The starting design is a nanobody directed at a DUF3168 domain-containing protein from Hyphomicrobiales.

Target sequence: MADPVFELQGAIITRLRATPAVTALVPAERIRDIPNATWTNVDYISVGPSNFMPDDYDCVDGGEVMIQFDCWSVTGLATVRAIADALRVATRDWVPALATNRVVSFSHWRTDYIRNPPINQASVRFTAIIDAI

Starting nanobody: QVQLQESGGGLVQAGGSLRLSCAASGNIFNIYYMGWYRQAPGKEREFVAGIFAYGITVYADSVKGRFTISRDNAKNTVYLQMNSLKPEDTAVYYCAVDRITDDGDSPAEHYWGQGTQVTVSS

All structures and binding changes described here are computational predictions, not measurements.

The nanobody sits on a largely helical, nonpolar patch. Target P20 is surrounded by binder Y33 in CDR1, A96, D98 and H110 in CDR3, and Y37 and W112 in the framework. Nearby, binder F47 covers target A24, and F52 in CDR2 covers target A21 and L25. Binder Y32 bridges target A21 and V89 and hydrogen-bonds to target D85, while CDR3 extends past target V89 to the loop carrying W94. Each trial mutates the parent sequence, meaning the best design so far.

## Trial 1: Y33V+S106Y

Binder Y33 lies against target P20, A21 and A24, while S106 in CDR3 grazes target R92 and D93. The variant is predicted to behave as a severely compromised binder. It has no reliable pose, but valine is plausibly too short to cover the same surface as tyrosine.

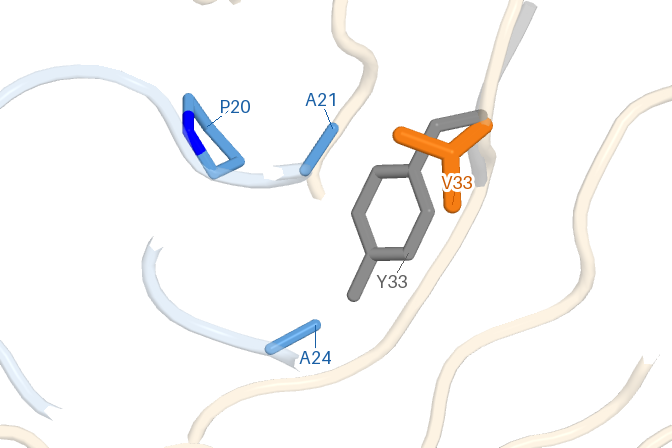
Y33V overlaid on the parent pose near target P20, A21 and A24, with the old side chain gray, the new one orange and target residues blue. The close-ups each come from a single predicted structure, whose polar contacts are dashed; only those that persist from model to model count as bonds in the text.

## Trial 2: Y54N+I56F+P107G

In CDR2, Y54 brushes target A82 and I56 has no steady contact; in CDR3, P107 rests on target W94. Predicted affinity decreases relative to the parent sequence. With three mutations and no dependable pose, the loss cannot be assigned to any one.

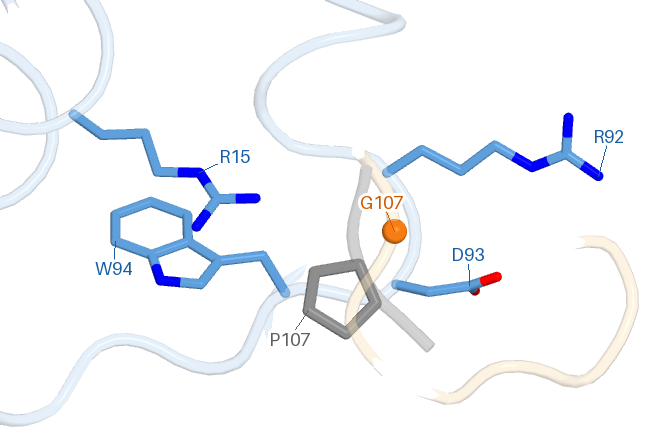
P107G beside target R15, R92, D93 and W94.

## Trial 3: D98H+A108E+H110N

Binder D98 and H110 flank target P20, and D98 hydrogen-bonds to the backbone of target A21. The backbone of binder A108 bonds to target R15. Computed affinity for the target worsens. The pose is uncertain, though disturbing the enclosure around P20 is a reasonable explanation.

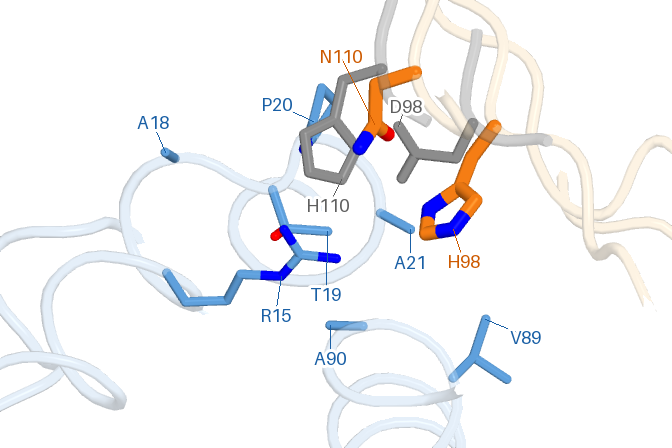
D98H+H110N with the target surface around T19, P20 and A21.

## Trial 4: F52A+I100V

Binder F52 contacts target A21 and L25, and I100 in CDR3 contacts target V89. Relative to the parent sequence, these mutations greatly weaken the modelled association. No convincing complex emerges. Both shorten hydrophobic side chains, probably leaving gaps over the target helices.

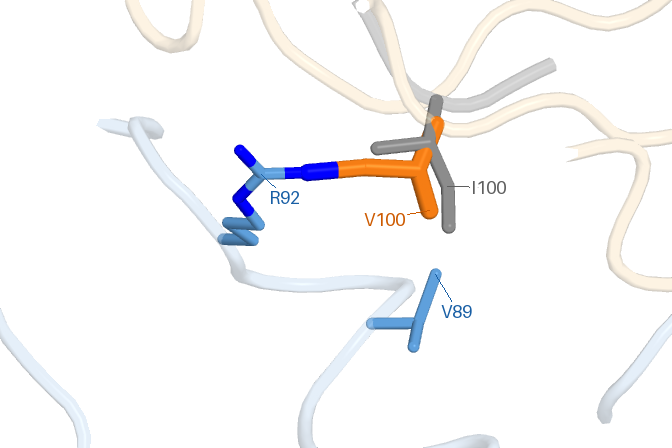
I100V beside target V89 and R92.

## Trial 5: Y32N+F52W

Binder Y32 spans target A21 and V89 and bonds to target D85, while F52 meets target A21 and L25. This pair pushes predicted binding sharply downward. The variant cannot be placed reliably. Asparagine may lack the reach of tyrosine, or tryptophan may crowd the helix.

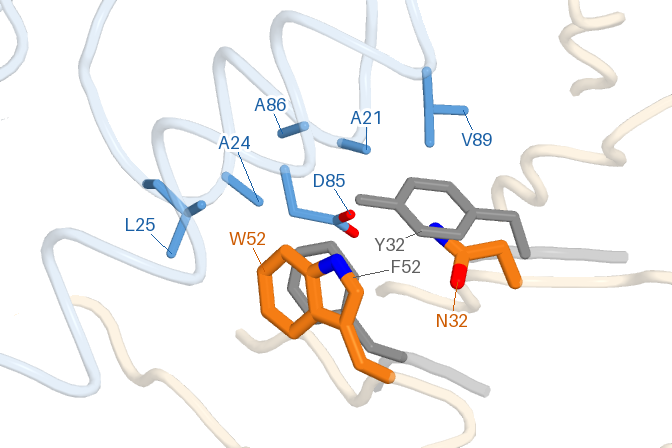
Y32N+F52W near target A21, L25, D85 and V89.

## Trial 6: Y33P+F52L+S106N

The rings of binder Y33 and F52 together cover target P20, A21, A24 and L25; S106 skims target R92 and D93. The variant is expected to be a much poorer binder. Its pose is unresolved. Losing two rings is a likely cause, and proline may also distort the CDR1 backbone.

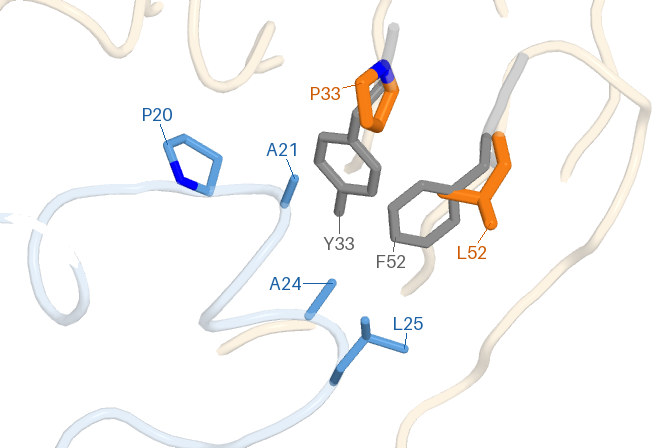
Y33P+F52L overlaid on the parent pose near target P20, A21, A24 and L25.

## Trial 7: D105G+S106N+A108L

In CDR3, D105 grazes target D93, S106 grazes target R92 and D93, and the A108 backbone bonds to target R15. Predicted affinity increases greatly, and all three mutations enter the parent sequence.

Binder L108 now lies against target V89 in place of the R15 bond, while G105 and N106 remain marginal contacts. Leucine plausibly extends the hydrophobic interface, and removing an aspartate may ease repulsion from target D93. The trial does not separate these effects.

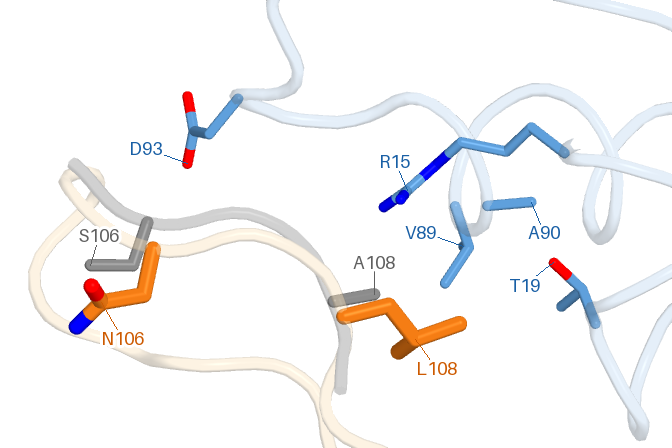
S106N+A108L near target R15, V89, A90 and D93.

## Trial 8: Y33L+G105L

Binder Y33 covers target P20, A21 and A24, and G105 just reaches target D93. Computed affinity worsens greatly. No trustworthy pose results. Hydrophobicity alone may be insufficient at position 33, or leucine may restrict the loop at 105.

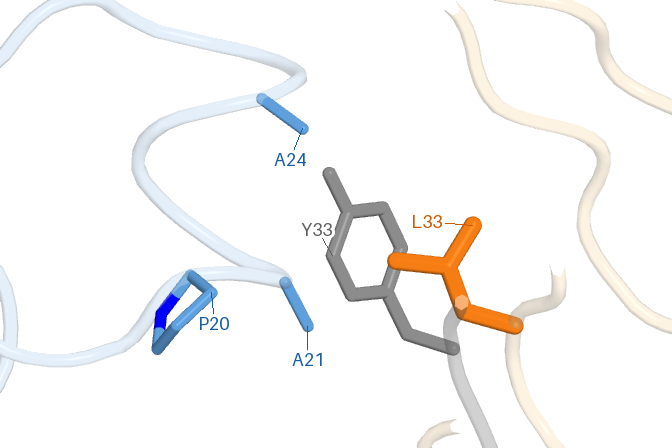
Y33L beside target P20, A21 and A24.

## Trial 9: Y54Q+V58L

Both CDR2 residues make light contact, Y54 with target A82 and D85, and V58 with target A24 and L25. The mutations greatly weaken the predicted association.

Binder L58 settles against target A24 and L25, but Q54 has no steady contact, and binder Y32 loses its hydrogen bond to target D85. One reading is that Y54 helps position Y32, so closer packing in one place comes with a loss elsewhere.

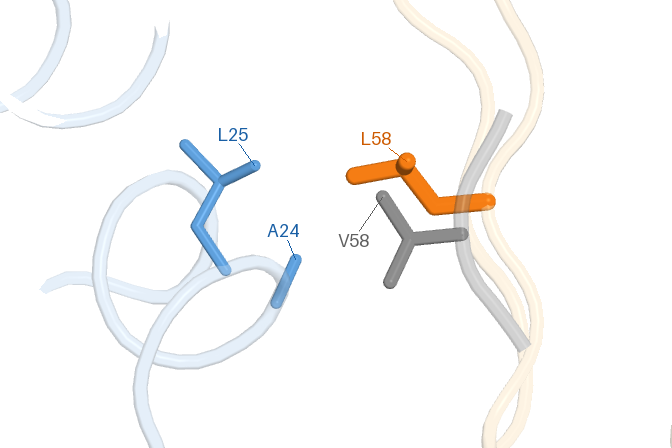
V58L beside target A24 and L25.

## Trial 10: Y33L+H110F

Binder Y33 rests on target P20, A21 and A24, and H110 on target T19 and P20. The pair drives modelled binding steeply downward. The pose is uncertain, but a second loss involving Y33L casts suspicion on that mutation and leaves H110F hard to judge.

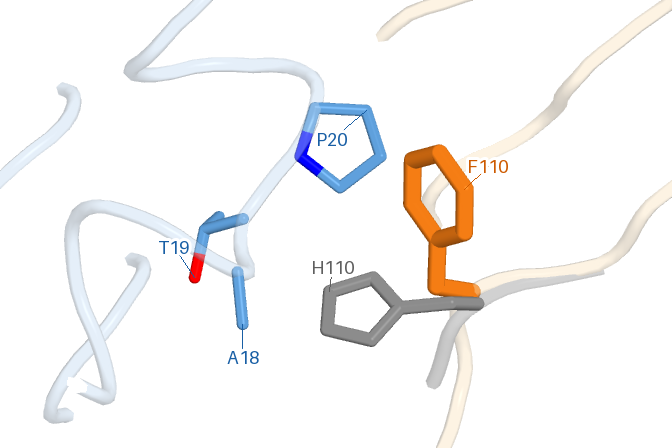
H110F overlaid on the parent pose near target A18, T19 and P20.

## Trial 11: D98Y+I100L

Binder D98 touches target P20 and bonds to the target A21 backbone; I100 touches target V89. The variant is predicted to be a badly compromised binder. It has no dependable pose. Tyrosine is probably too long to reproduce the aspartate's hydrogen bond, and leucine's different branching may also matter.

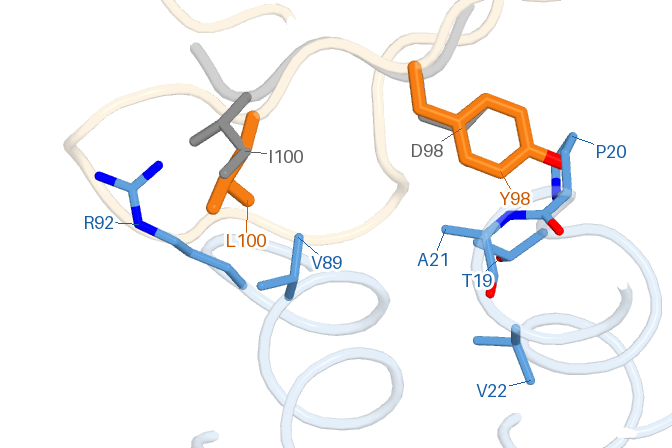
D98Y+I100L overlaid on the parent pose near target P20, A21, V89 and R92.

## Trial 12: Y54N+G104P+E109Y

Binder Y54 brushes target A82 and D85. In CDR3, G104 brushes target R92 and D93, and E109 has no steady contact. Predicted affinity falls far below that of the parent sequence.

None of the new residues holds a contact, although binder P107 gains packing against target R92 and D93. These contacts do not explain so large a loss, but every variant replacing Y54 has fared worse.

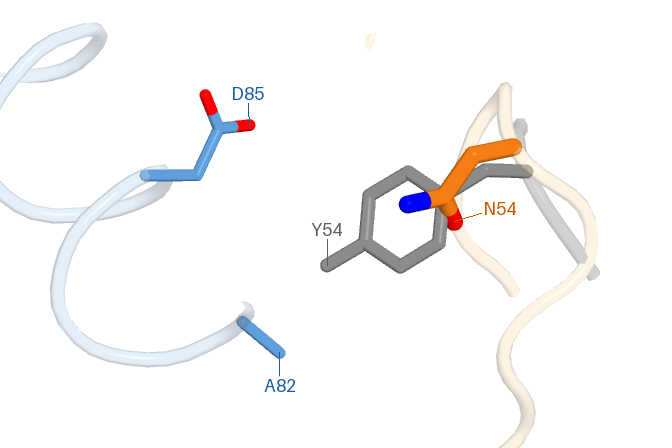
Y54N near target A82 and D85.

## Trial 13: D98A+I100L

Binder D98 engages target P20 and the A21 backbone, while I100 leans on target V89. Computed affinity worsens severely. No reliable pose is available, but alanine cannot make a side-chain hydrogen bond. Because I100L also appears in trial 11, it remains an alternative cause of both losses.

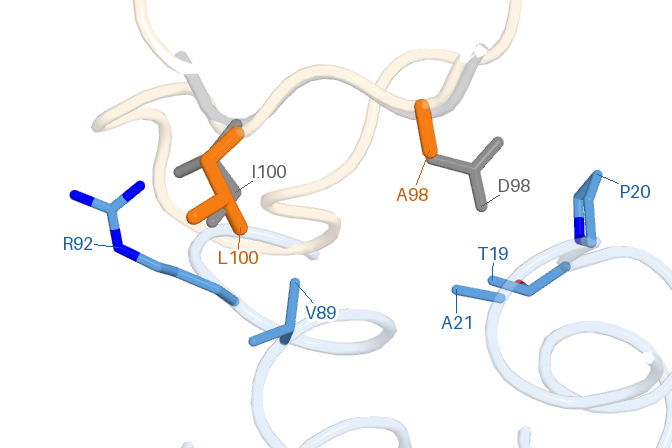
D98A+I100L overlaid on the parent pose near target P20, A21, V89 and R92.

## Trial 14: Y33Q+G104E

Binder Y33 covers target P20, A21 and A24, and G104 skims target R92 and D93. Relative to the parent sequence, the modelled association is much weaker. The placement is uncertain. Flexible, polar glutamine probably suits this nonpolar patch poorly, and glutamate could be repelled by target D93.

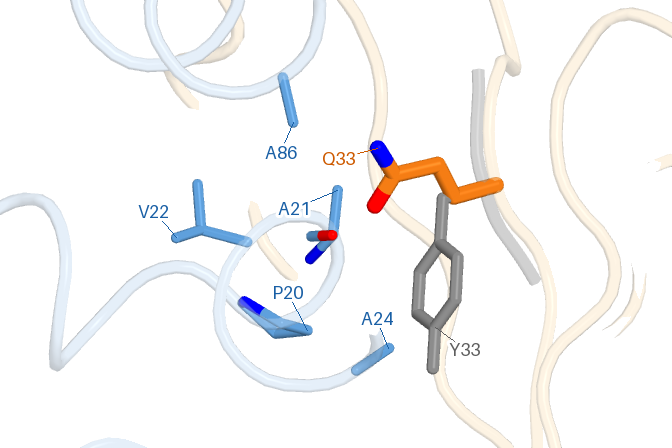
Y33Q overlaid on the parent pose near target P20, A21 and A24.

## Trial 15: I56F+D103S

In the current parent sequence, binder I56 grazes target A82, and D103 in CDR3 has no steady contact. The pair pushes predicted binding upward, and both mutations are carried forward.

Binder F56 fits against target L25, A78, T79 and A82, suggesting that the larger ring bridges helical surfaces that isoleucine scarcely reaches. Binder V58 also gains packing with target L25, and P107 with target R92 and D93. Binder S103 makes no steady contact but could influence the loop. The loss in trial 2, which includes I56F, may therefore reflect its companion mutations or the earlier background.

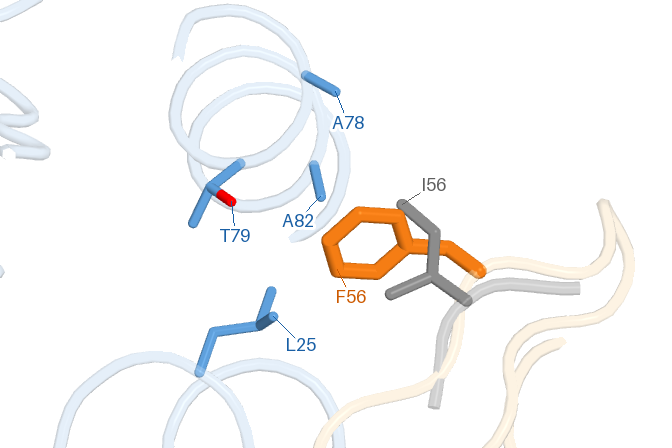
I56F among target L25, A78, T79 and A82.

## Trial 16: F52Y+D98Q

Binder F52 lies on target A21 and L25, while D98 meets target P20 and bonds to the A21 backbone. The variant is expected to be a far weaker binder. Its pose is unresolved. The added hydroxyl may be buried without a partner, and glutamine alters both length and charge at a hydrogen-bonding position.

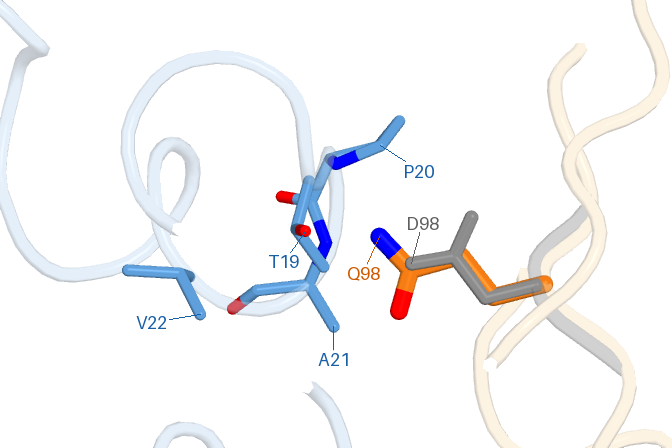
D98Q overlaid on the parent pose near target T19, P20, A21 and V22.

## Trial 17: Y33E+G105M

Binder Y33 contacts target P20, A21 and A24, and G105 lightly touches target D93, W94 and V95. Predicted affinity decreases sharply. No convincing complex emerges. Burying a charge against proline and alanines is probably costly, although losing the flexible glycine may contribute.

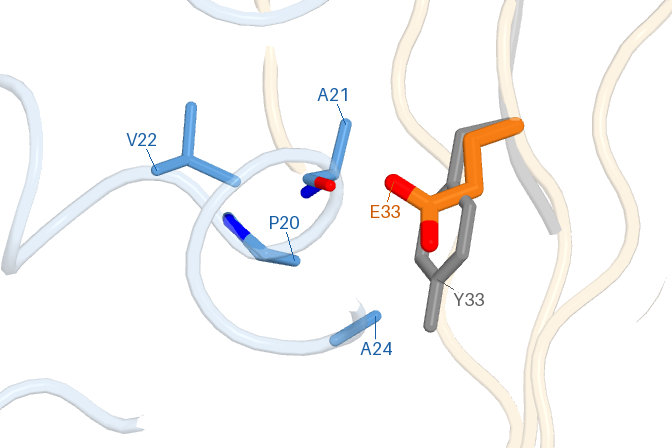
Y33E overlaid on the parent pose near target P20, A21, V22 and A24.

## Trial 18: D102Y+P107G

In CDR3, D102 has no steady contact, while P107 rests against target R92, D93 and W94. Computed affinity improves, and both mutations join the parent sequence.

Binder Y102 now lies against target R92, and the G107 backbone hydrogen-bonds to that arginine, including a backbone-to-backbone bond. Target R92 also gains packing from binder I100 and a hydrogen bond from the T101 backbone, while binder L108 loses contact with target A90. Glycine supplies flexibility and a backbone NH that proline lacks, plausibly letting CDR3 close around the arginine as tyrosine covers it. Neither mutation is tested alone.

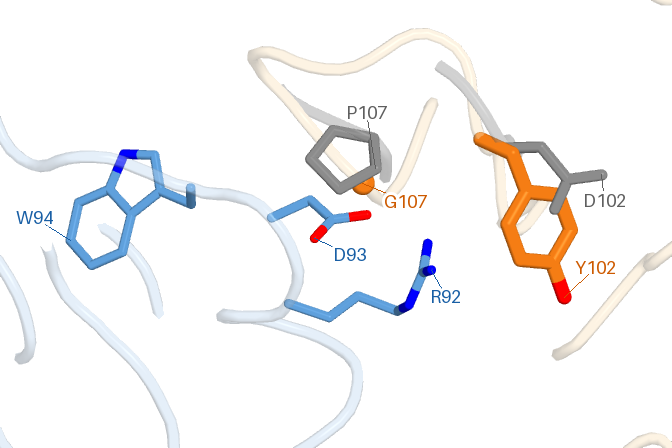
D102Y+P107G beside target R92, D93 and W94.

## The resulting design

The best design comes from trial 18 and carries I56F+D102Y+D103S+D105G+S106N+P107G+A108L. It is predicted to bind far better than the starting nanobody, with a confidently modelled interface.

Final nanobody: QVQLQESGGGLVQAGGSLRLSCAASGNIFNIYYMGWYRQAPGKEREFVAGIFAYGFTVYADSVKGRFTISRDNAKNTVYLQMNSLKPEDTAVYYCAVDRITYSGGNGLEHYWGQGTQVTVSS

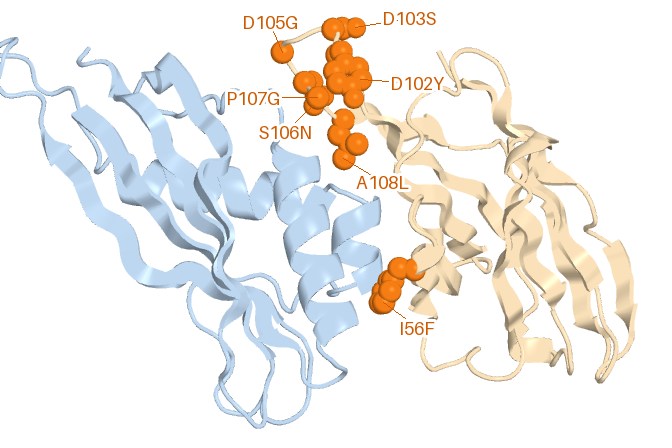
The whole final complex, with the target pale blue, the binder pale orange and side chains that differ from the start as orange spheres.

Because the mutations come in groups, preferences at single positions are inferences. The predictions favor an aromatic core of binder Y32, Y33, F47 and F52 over the nonpolar target residues P20, A21, A24, L25 and V89. Two short or precisely placed polar groups appear to anchor it: binder D98 bonds to the target A21 backbone, and Y32 bonds to target D85. Binder H110 adds cover over target T19 and P20.

At the edges, the predictions favor larger hydrophobic side chains, with binder F56 reaching target L25, A78, T79 and A82, and L108 joining I100 on target V89. They also favor a less acidic CDR3 with glycines at 105 and 107. In that loop, Y102 and the backbones of T101 and G107 engage target R92, while N106 hydrogen-bonds to target R15 and the D93 backbone.

The changes to avoid are those that accompany predicted losses: removing the ring at binder position 32 or 33, replacing F52 even with another aromatic residue, exchanging D98, or reshaping I100. Binder Y54 also seems worth keeping despite its light contact. For this target, the predictions favor preserving the core around its P20 and A21 and adding contacts at the rim.